# A nanobody on the surface of MqsR

## The starting design and its footprint

Our starting design was a nanobody that sat across helices, a short loop and a strand of its target, the mRNA interferase MqsR. Every structure here was modelled, and every verdict on binding is a prediction drawn from those models rather than a measurement.

The target: MEKGTPHCKLPALKALVHAGQVRATYSALSGAAALGLDFSAMVEIVLALTPRDFHKSMTTHADHRIWQDVYCPVTAMGAVYLKLTVLDGVLIVSFKEL

The starting nanobody: QLQLVESGGGLVQPGGSLRLSCEASGSISNIFYTAWYRQAPGKQRELVAWILSSGRIDYADSVKGRFTISRDNAKNTVYLQMNSLRPEDTAIYYCAAVKLSYSTASLHWGKGTPVTVSS

Here is the predicted structure of the unmutated complex.
């Protein structure tokens, strides 16, 4: 399933990051590393997100009750595809060049 | 272990100023950001100001233009300059820091420093 509005609002998402409730998958870390970026850089990019960066929200293939928000921000390293979910904190699921 | 020690709190008249300090010691590597929170009696703890390791800064709307966060890396200290203080700024002020590991983060708190704004 897909929808055109964020599943988690940016203020709420950023509050979790401020509380240290943020982590990344191996896939996201690998994608960021291909752009020369580490976990710290990914978290900075999340904190810089604006509503204009939002692309879509979608459910996971494995569990349609779990929503993922996709953002496509323009960074110093170019436009990126950033997928995250709020599941026991913020999980950065995917991070790659757009 | 990361240790955070706040200082500089106290009693001040409305319109006055205070400078809070948060000194970090121990395991200080990989601090991603440092923040000031406050908690007034009967209220939830709220974020006041933060500074990223990159130097990016932001503030809660209620304190913009009156409070300034800054950092002295040589002293491992983050400051909160509080000007034009109001009775509603009365709270316990807490320093917090987020450390990043390879793929996760941890939140660390100081013990707090009380600020009272009263005539």
């Amino acid at each position: 399933m897909e929808k055109g509005t964020p599943h988690c609002k940016l203020p709420a998402l950023k509050a979790l990051v401020h509380a240290g409730q943020v982590r990344a998958t191996y896939s996201a870390l690998s994608g960021a590393a291909a752009l020369g970026l580490d976990f710290s850089a990914m978290v900075e990019i999340v904190l810089a997100l604006t509503p204009r960066d939002f692309h879509k929200s979608m459910t996971t293939h494995a569990d349609h009750r779990i929503w993922q928000d996709v953002y496509c921000p323009v960074t110093a390293m170019g436009a990126v595809y950033l997928k995250l979910t709020v599941l026991d904190g913020v999980l950065i699921v995917s991070f790659k060049e757009l | 272990q990361l240790q955070l020690v706040e200082s500089g709190g106290g009693l001040v008249q409305p319109g006055g100023s205070l400078r809070l300090s948060c000194e970090a010691s121990g395991s200080i590597s990989n601090i991603f950001y440092t923040a000031w929170y406050r908690q007034a009696p009967g209220k939830q703890r709220e974020l006041v100001a933060w500074i990223l390791s990159s130097g990016r800064i932001d503030y809660a709307d209620s304190v913009k233009g009156r409070f300034t966060i800054s950092r002295d890396n040589a002293k491992n200290t983050v400051y909160l300059q509080m000007n034009s203080l109001r009775p509603e700024d009365t709270a316990i002020y807490y320093c917090a820091a987020v450390k990043l590991s390879y793929s996760t983060a941890s939140l660390h708190w100081g013990k707090g420093t009380p600020v009272t704004v009263s005539s």

Numbering runs sequentially along each chain, not by an antibody scheme. The binder's Tyr33, Trp50 and framework Leu47 gathered around target His18. Nearby, binder Phe32, Leu52 and Ser54 met the helix carrying target Glu44. CDR3 stretched from target Ala19 and Gly20 to Leu29 and Phe39, and the backbones of its Ser103 and Ala105 hydrogen-bonded to those of target Ala24 and Val22.

Each trial edited the best design so far, which I'll call the baseline.

## The Glu44 helix and the Gly20 loop

Trial 1 made S54G in CDR2 and S103D in CDR3, and the modelled interaction got much weaker. Binder Ser54 had hydrogen-bonded to target Glu44, and Ser103 to Ala24. The variant could not be placed reliably, so we can only guess whether the lost hydroxyl or the new charge mattered.

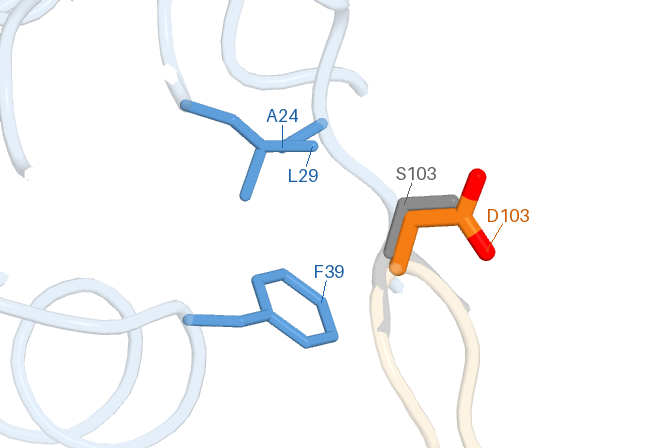
S103D is shown near target Ala24, Leu29 and Phe39, with the old side chain gray, the new one orange and target residues blue. Throughout, dashed lines are the polar contacts of just the one model drawn; the description keeps to bonds found in a majority of the models.

Trial 2 paired F32V in CDR1 with V98P in CDR3 and scored far below the baseline. Binder Phe32 had rested on target Ser40, Val43, Glu44 and Leu47, and Val98 on Gly20. No dependable pose emerged. Valine may cover too little of the helix, or proline may distort CDR3.

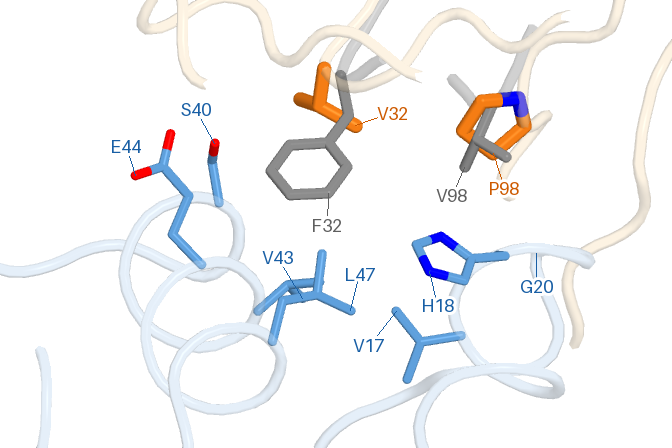
F32V and V98P are laid onto the earlier design's pose, near target Gly20, Val43, Glu44 and Leu47.

In trial 3, V98A and L107F made the design much less likely to bind, by the model. These CDR3 positions had touched target Gly20 and Ala19, respectively, and the variant's placement was uncertain. Against such small residues, a close fit may depend on side-chain size.

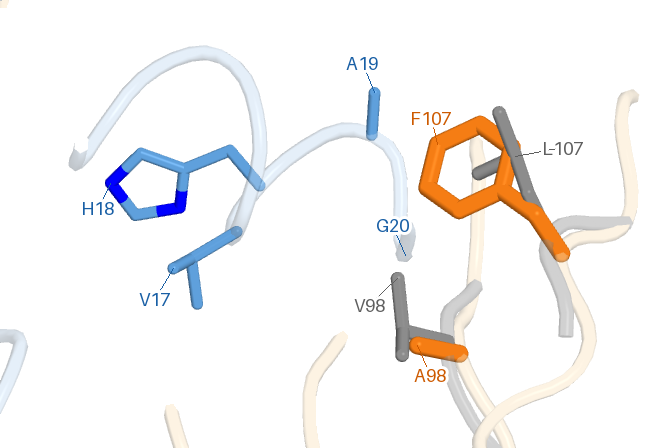
L107F and V98A appear beside target Val17, His18, Ala19 and Gly20.

## The Ala24 strand and the helices beside it

Trial 4, T104Y alone, was predicted to be very damaging. Thr104 in CDR3 had only grazed target Val22, Arg23 and Phe39, yet with tyrosine the model found no convincing arrangement. Perhaps there was no room for a ring.

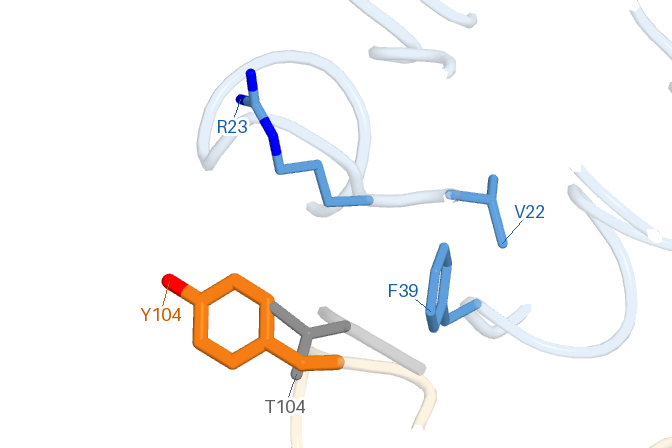
T104Y is overlaid on the earlier design's pose, with target Val22, Arg23 and Phe39.

Trial 5, S103L, was predicted to be tolerated, with no real change. Leucine kept the backbone bond to target Ala24 and added contacts with Ala24, Thr25, Tyr26 and Leu29. Notice that touching more of the target brought no computed gain. The baseline kept serine.

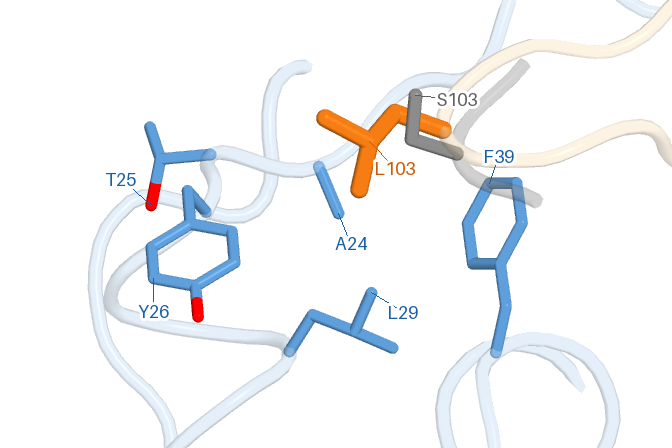
S103L is shown with target Ala24, Thr25, Tyr26 and Leu29.

With F32Y, trial 6 underperformed badly in silico. Binder Phe32 had lain against the target's Glu44 helix, whereas the tyrosine variant had no trustworthy pose. Only a hydroxyl separates the two, so I infer that this patch, with target Val43 and Leu47, resisted extra length or polarity.

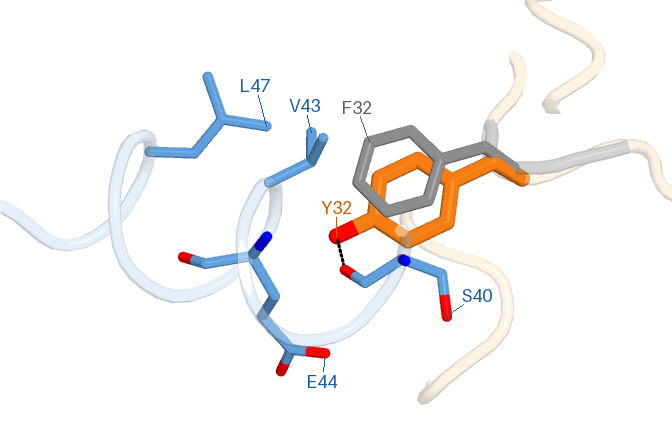
F32Y is shown against target Ser40, Val43, Glu44 and Leu47.

Trial 7 put S101Y and S103Y into CDR3 and scored above the baseline. Position 101 still only brushed target Phe39, and 103 kept its backbone bond to Ala24. Elsewhere, binder Tyr33 and Ala105 lost their hydrogen bonds to the backbones of target His18 and Val22. These contacts don't explain the gain. Both edits were carried forward.

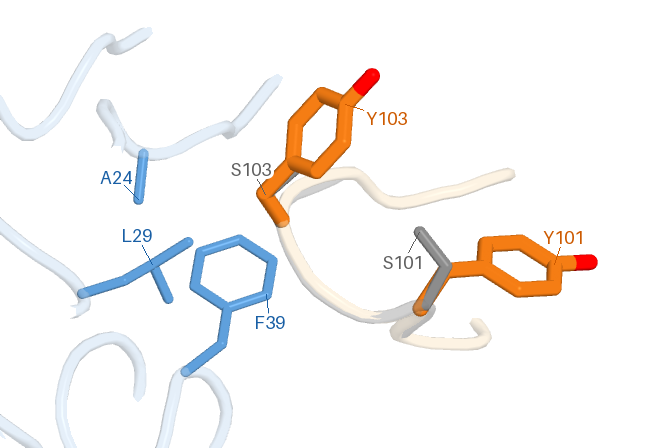
S103Y and S101Y appear with target Ala24, Leu29 and Phe39.

Trial 8 combined L52V in CDR2 with Y103W and scored about level with the baseline. The shorter valine drew back from target Glu44, tryptophan preserved the bond to Ala24, and binder Ala105 regained its bond to Val22. Those changes may have offset one another. Neither edit was kept.

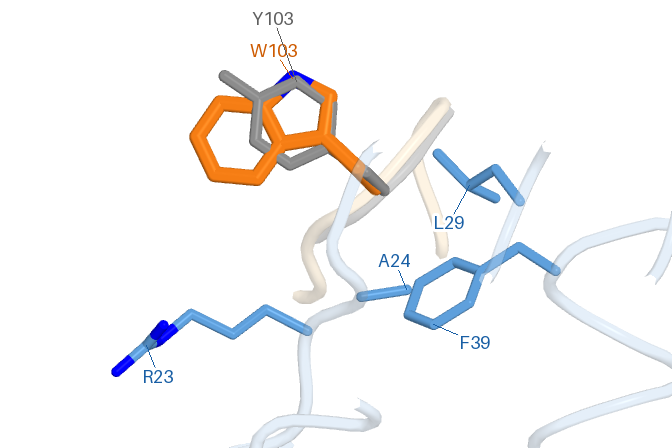
Y103W is shown near target Arg23, Ala24, Leu29 and Phe39.

Trial 9 made I28T, S53R and Y103S, and the modelled interaction got stronger. Neither position 28 in CDR1 nor 53 in CDR2 held a consistent target contact before or after, and the restored Ser103 bonded to target Ala24 just as tyrosine had. The contacts leave this result unexplained. All three edits entered the baseline, alongside Tyr101.

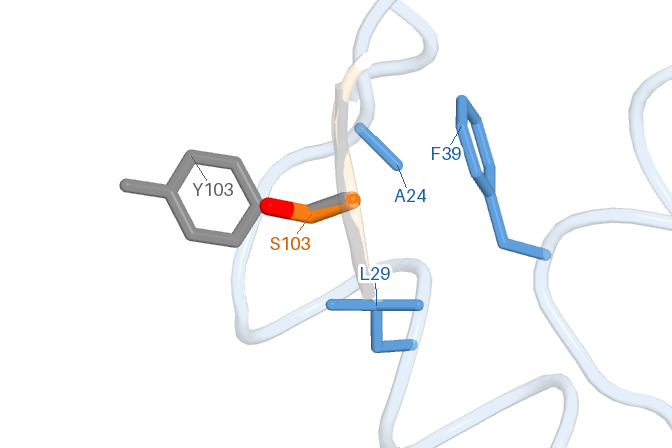
Y103S is shown with target Ala24, Leu29 and Phe39.

## Around His18 and along CDR3

Trial 10, with Y33R, Y101G and S103Y, underperformed the baseline in silico. Arginine in CDR1 kept tyrosine's contacts with target His18 and added a bond to its backbone. Gly101 stayed marginal at target Phe39, Tyr103 reached Leu29, and Ala105 bonded to Val22 again. However, binder Leu47 came away from His18, and Leu52 from target Glu44. The lost packing may have outweighed the new bonds.

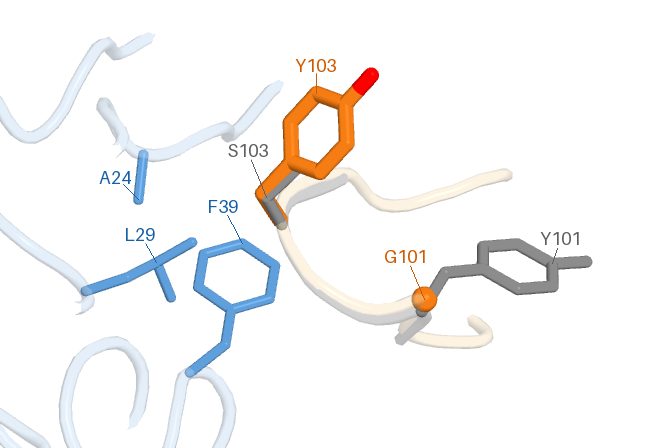
S103Y and Y101G appear near target Ala24, Leu29 and Phe39.

Trial 11 brought together Y33Q, L52R and V98D and scored far below the baseline. Gln33 still hydrogen-bonded to target His18 but no longer lay against it. Arg52 added a salt bridge to target Glu44 and contact with target Leu47, while Asp98 traded packing against Gly20 for a bond to its backbone. Polar groups pay a price for leaving water, which these new bonds may not have repaid.

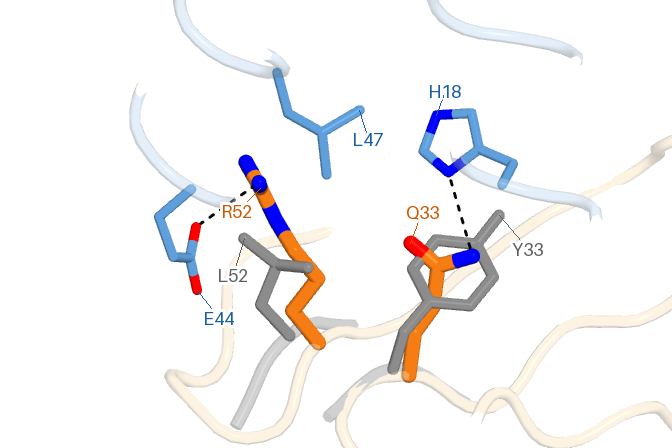
L52R and Y33Q are shown with target His18, Glu44 and Leu47.

In trial 12, R56H, S103W and L107Y were together predicted to be very damaging. Arg56 in CDR2 had skimmed the target's Glu44 helix, Ser103 had bonded to Ala24, and Leu107 had leaned on Ala19. The variant's pose was unresolved. Since Trp103 had appeared in a tolerated variant, suspicion falls more on the other two edits.

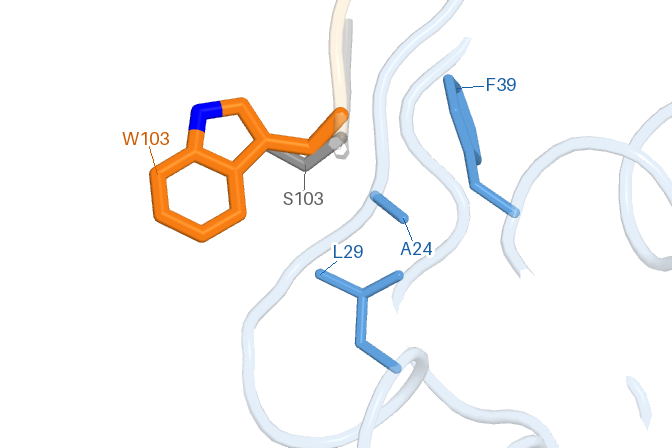
S103W is shown beside target Ala24, Leu29 and Phe39.

Trial 13's edit, T104D, left the design less likely to bind, by the model. Aspartate made the same faint contacts as threonine with target Val22, Arg23 and Phe39, forming no salt bridge to the arginine. Taken with T104Y, this suggests a preference for a small, uncharged residue, possibly because branched threonine supports an extended backbone.

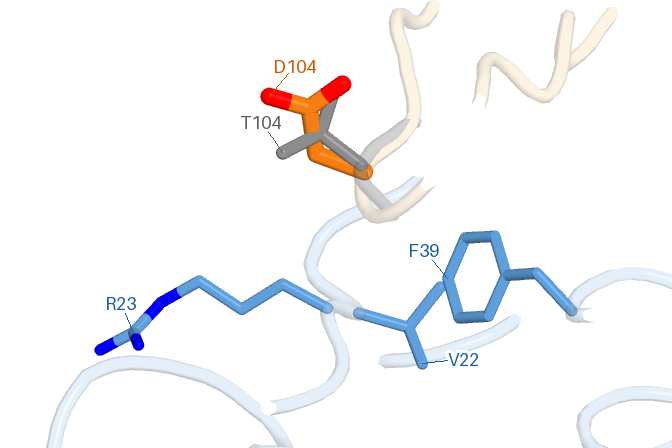
T104D is shown with target Val22, Arg23 and Phe39.

Trial 14 made Y33L, S103L and L107Y, and the modelled interaction got far weaker. No reliable pose remained to compare with the old contacts at target His18, Ala24 and Ala19. S103L alone had been tolerated earlier, so the likelier causes are Leu33, whose side chain cannot hydrogen-bond, or the bulk of Tyr107.

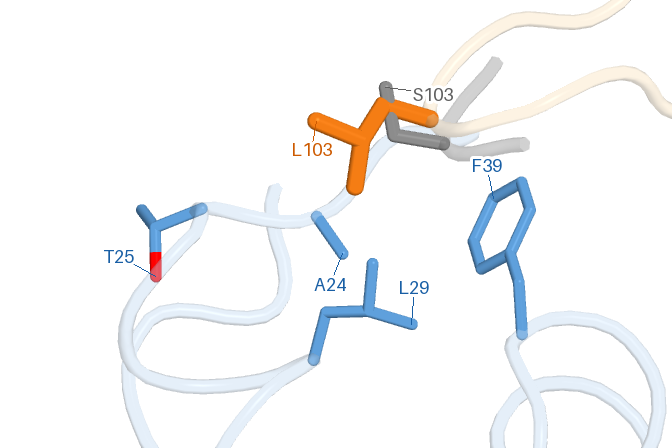
S103L appears near target Ala24, Thr25, Leu29 and Phe39.

Trial 15, Y33E alone, outperformed the baseline in silico by a wide margin. Like tyrosine, glutamate both hydrogen-bonded to target His18 and lay against it, and binder Leu52 now also reached target Leu47. A carboxylate is a strong hydrogen-bond acceptor and may suit histidine better, especially if the ring carries some positive charge. That fits the results with arginine, glutamine and leucine, although each came with other edits. Glu33 joined the baseline.

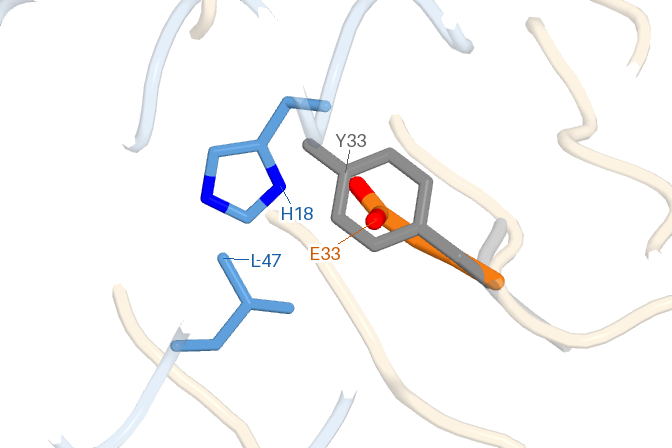
Y33E is shown with target His18 and Leu47.

## From the Gly20 loop across to Ala48

Trial 16 placed Y102W, A105Y and S106Y in CDR3 and scored far below the baseline. Trp102 kept the contact with target Leu29, Tyr105 spread from Gly20 across Gln21, Val22 and Arg23, and position 106 lost its light touch on Gly20. Meanwhile, binder Ser103 lost its backbone bond to target Ala24, and Leu100 its contact with Ser40. The larger rings may have pried CDR3 off the strand.

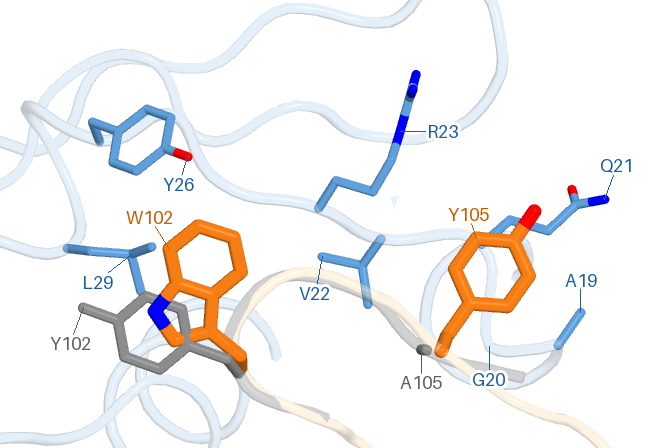
A105Y and Y102W are shown with target Gly20, Gln21, Val22, Arg23 and Leu29.

With V98A and Y101R, the design in trial 17 was much less likely to bind, by the model. Ala98 gave up valine's contact with target Gly20 and scarcely reached His18, while Arg101 stayed as peripheral to Phe39 as tyrosine had been. The lost packing is a plausible cause, though position 98 was never edited alone.

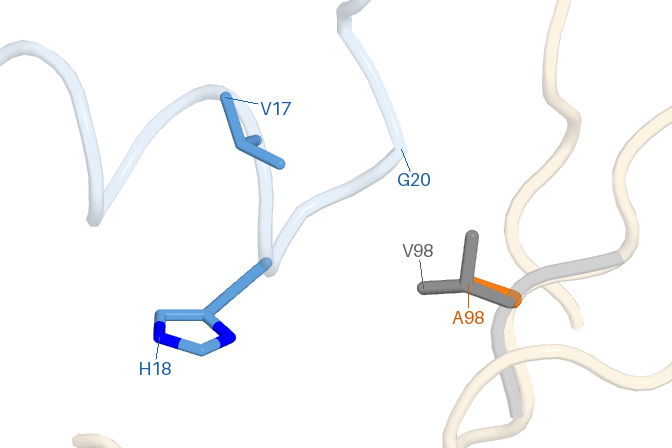
V98A is shown beside target Val17, His18 and Gly20.

Trial 18, R56S, left the modelled interaction about as strong as before. By now, binder Arg56 hydrogen-bonded to the backbones of target Glu44 and Leu47 and rested on Ala48. Serine held none of these contacts, and binder Trp50 also lost a hydrogen bond it had acquired to target His18. Those interactions apparently added little on balance. The baseline kept arginine.

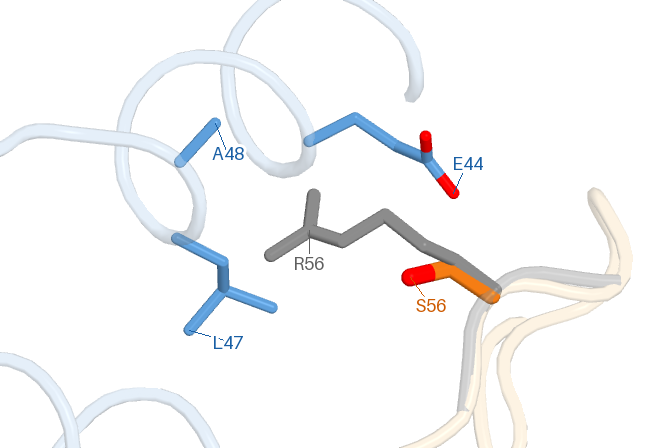
R56S is shown with target Glu44, Leu47 and Ala48.

## The whole interface

The best design was the one from trial 15. It carried I28T, Y33E, S53R and S101Y, had a confidently predicted interface, and scored far above the starting nanobody.

The final sequence: QLQLVESGGGLVQPGGSLRLSCEASGSTSNIFETAWYRQAPGKQRELVAWILRSGRIDYADSVKGRFTISRDNAKNTVYLQMNSLRPEDTAIYYCAAVKLYYSTASLHWGKGTPVTVSS

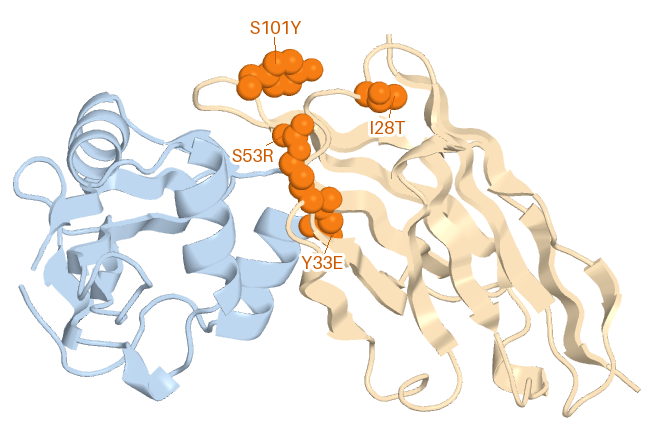
The final complex shows the target in pale blue and the binder in pale orange, with side chains that differ from the start as orange spheres.

So what does MqsR want from a binder? At target His18, the predictions favor glutamate at binder position 33, flanked by the binder's Leu47 and Trp50. On the target's Glu44 helix, they favor phenylalanine at 32, where even an added hydroxyl was damaging. Binder Leu52, Ser54 and Leu100 completed that patch, though none was tested alone.

Along CDR3, the predictions favor keeping modest nonpolar side chains, Val98, Ala105 and Leu107, against target Ala19 and Gly20, although that evidence came from combined edits. They also favor threonine at 104 and an intact backbone bond from 103 to target Ala24, with binder Tyr102 against target Leu29. The side chains at binder positions 103 and 56 appeared more forgiving.

The predictions argue against crowding binder positions 104 to 107 with aromatic rings, putting aspartate at 104, or giving up close packing in exchange for extra polar bonds.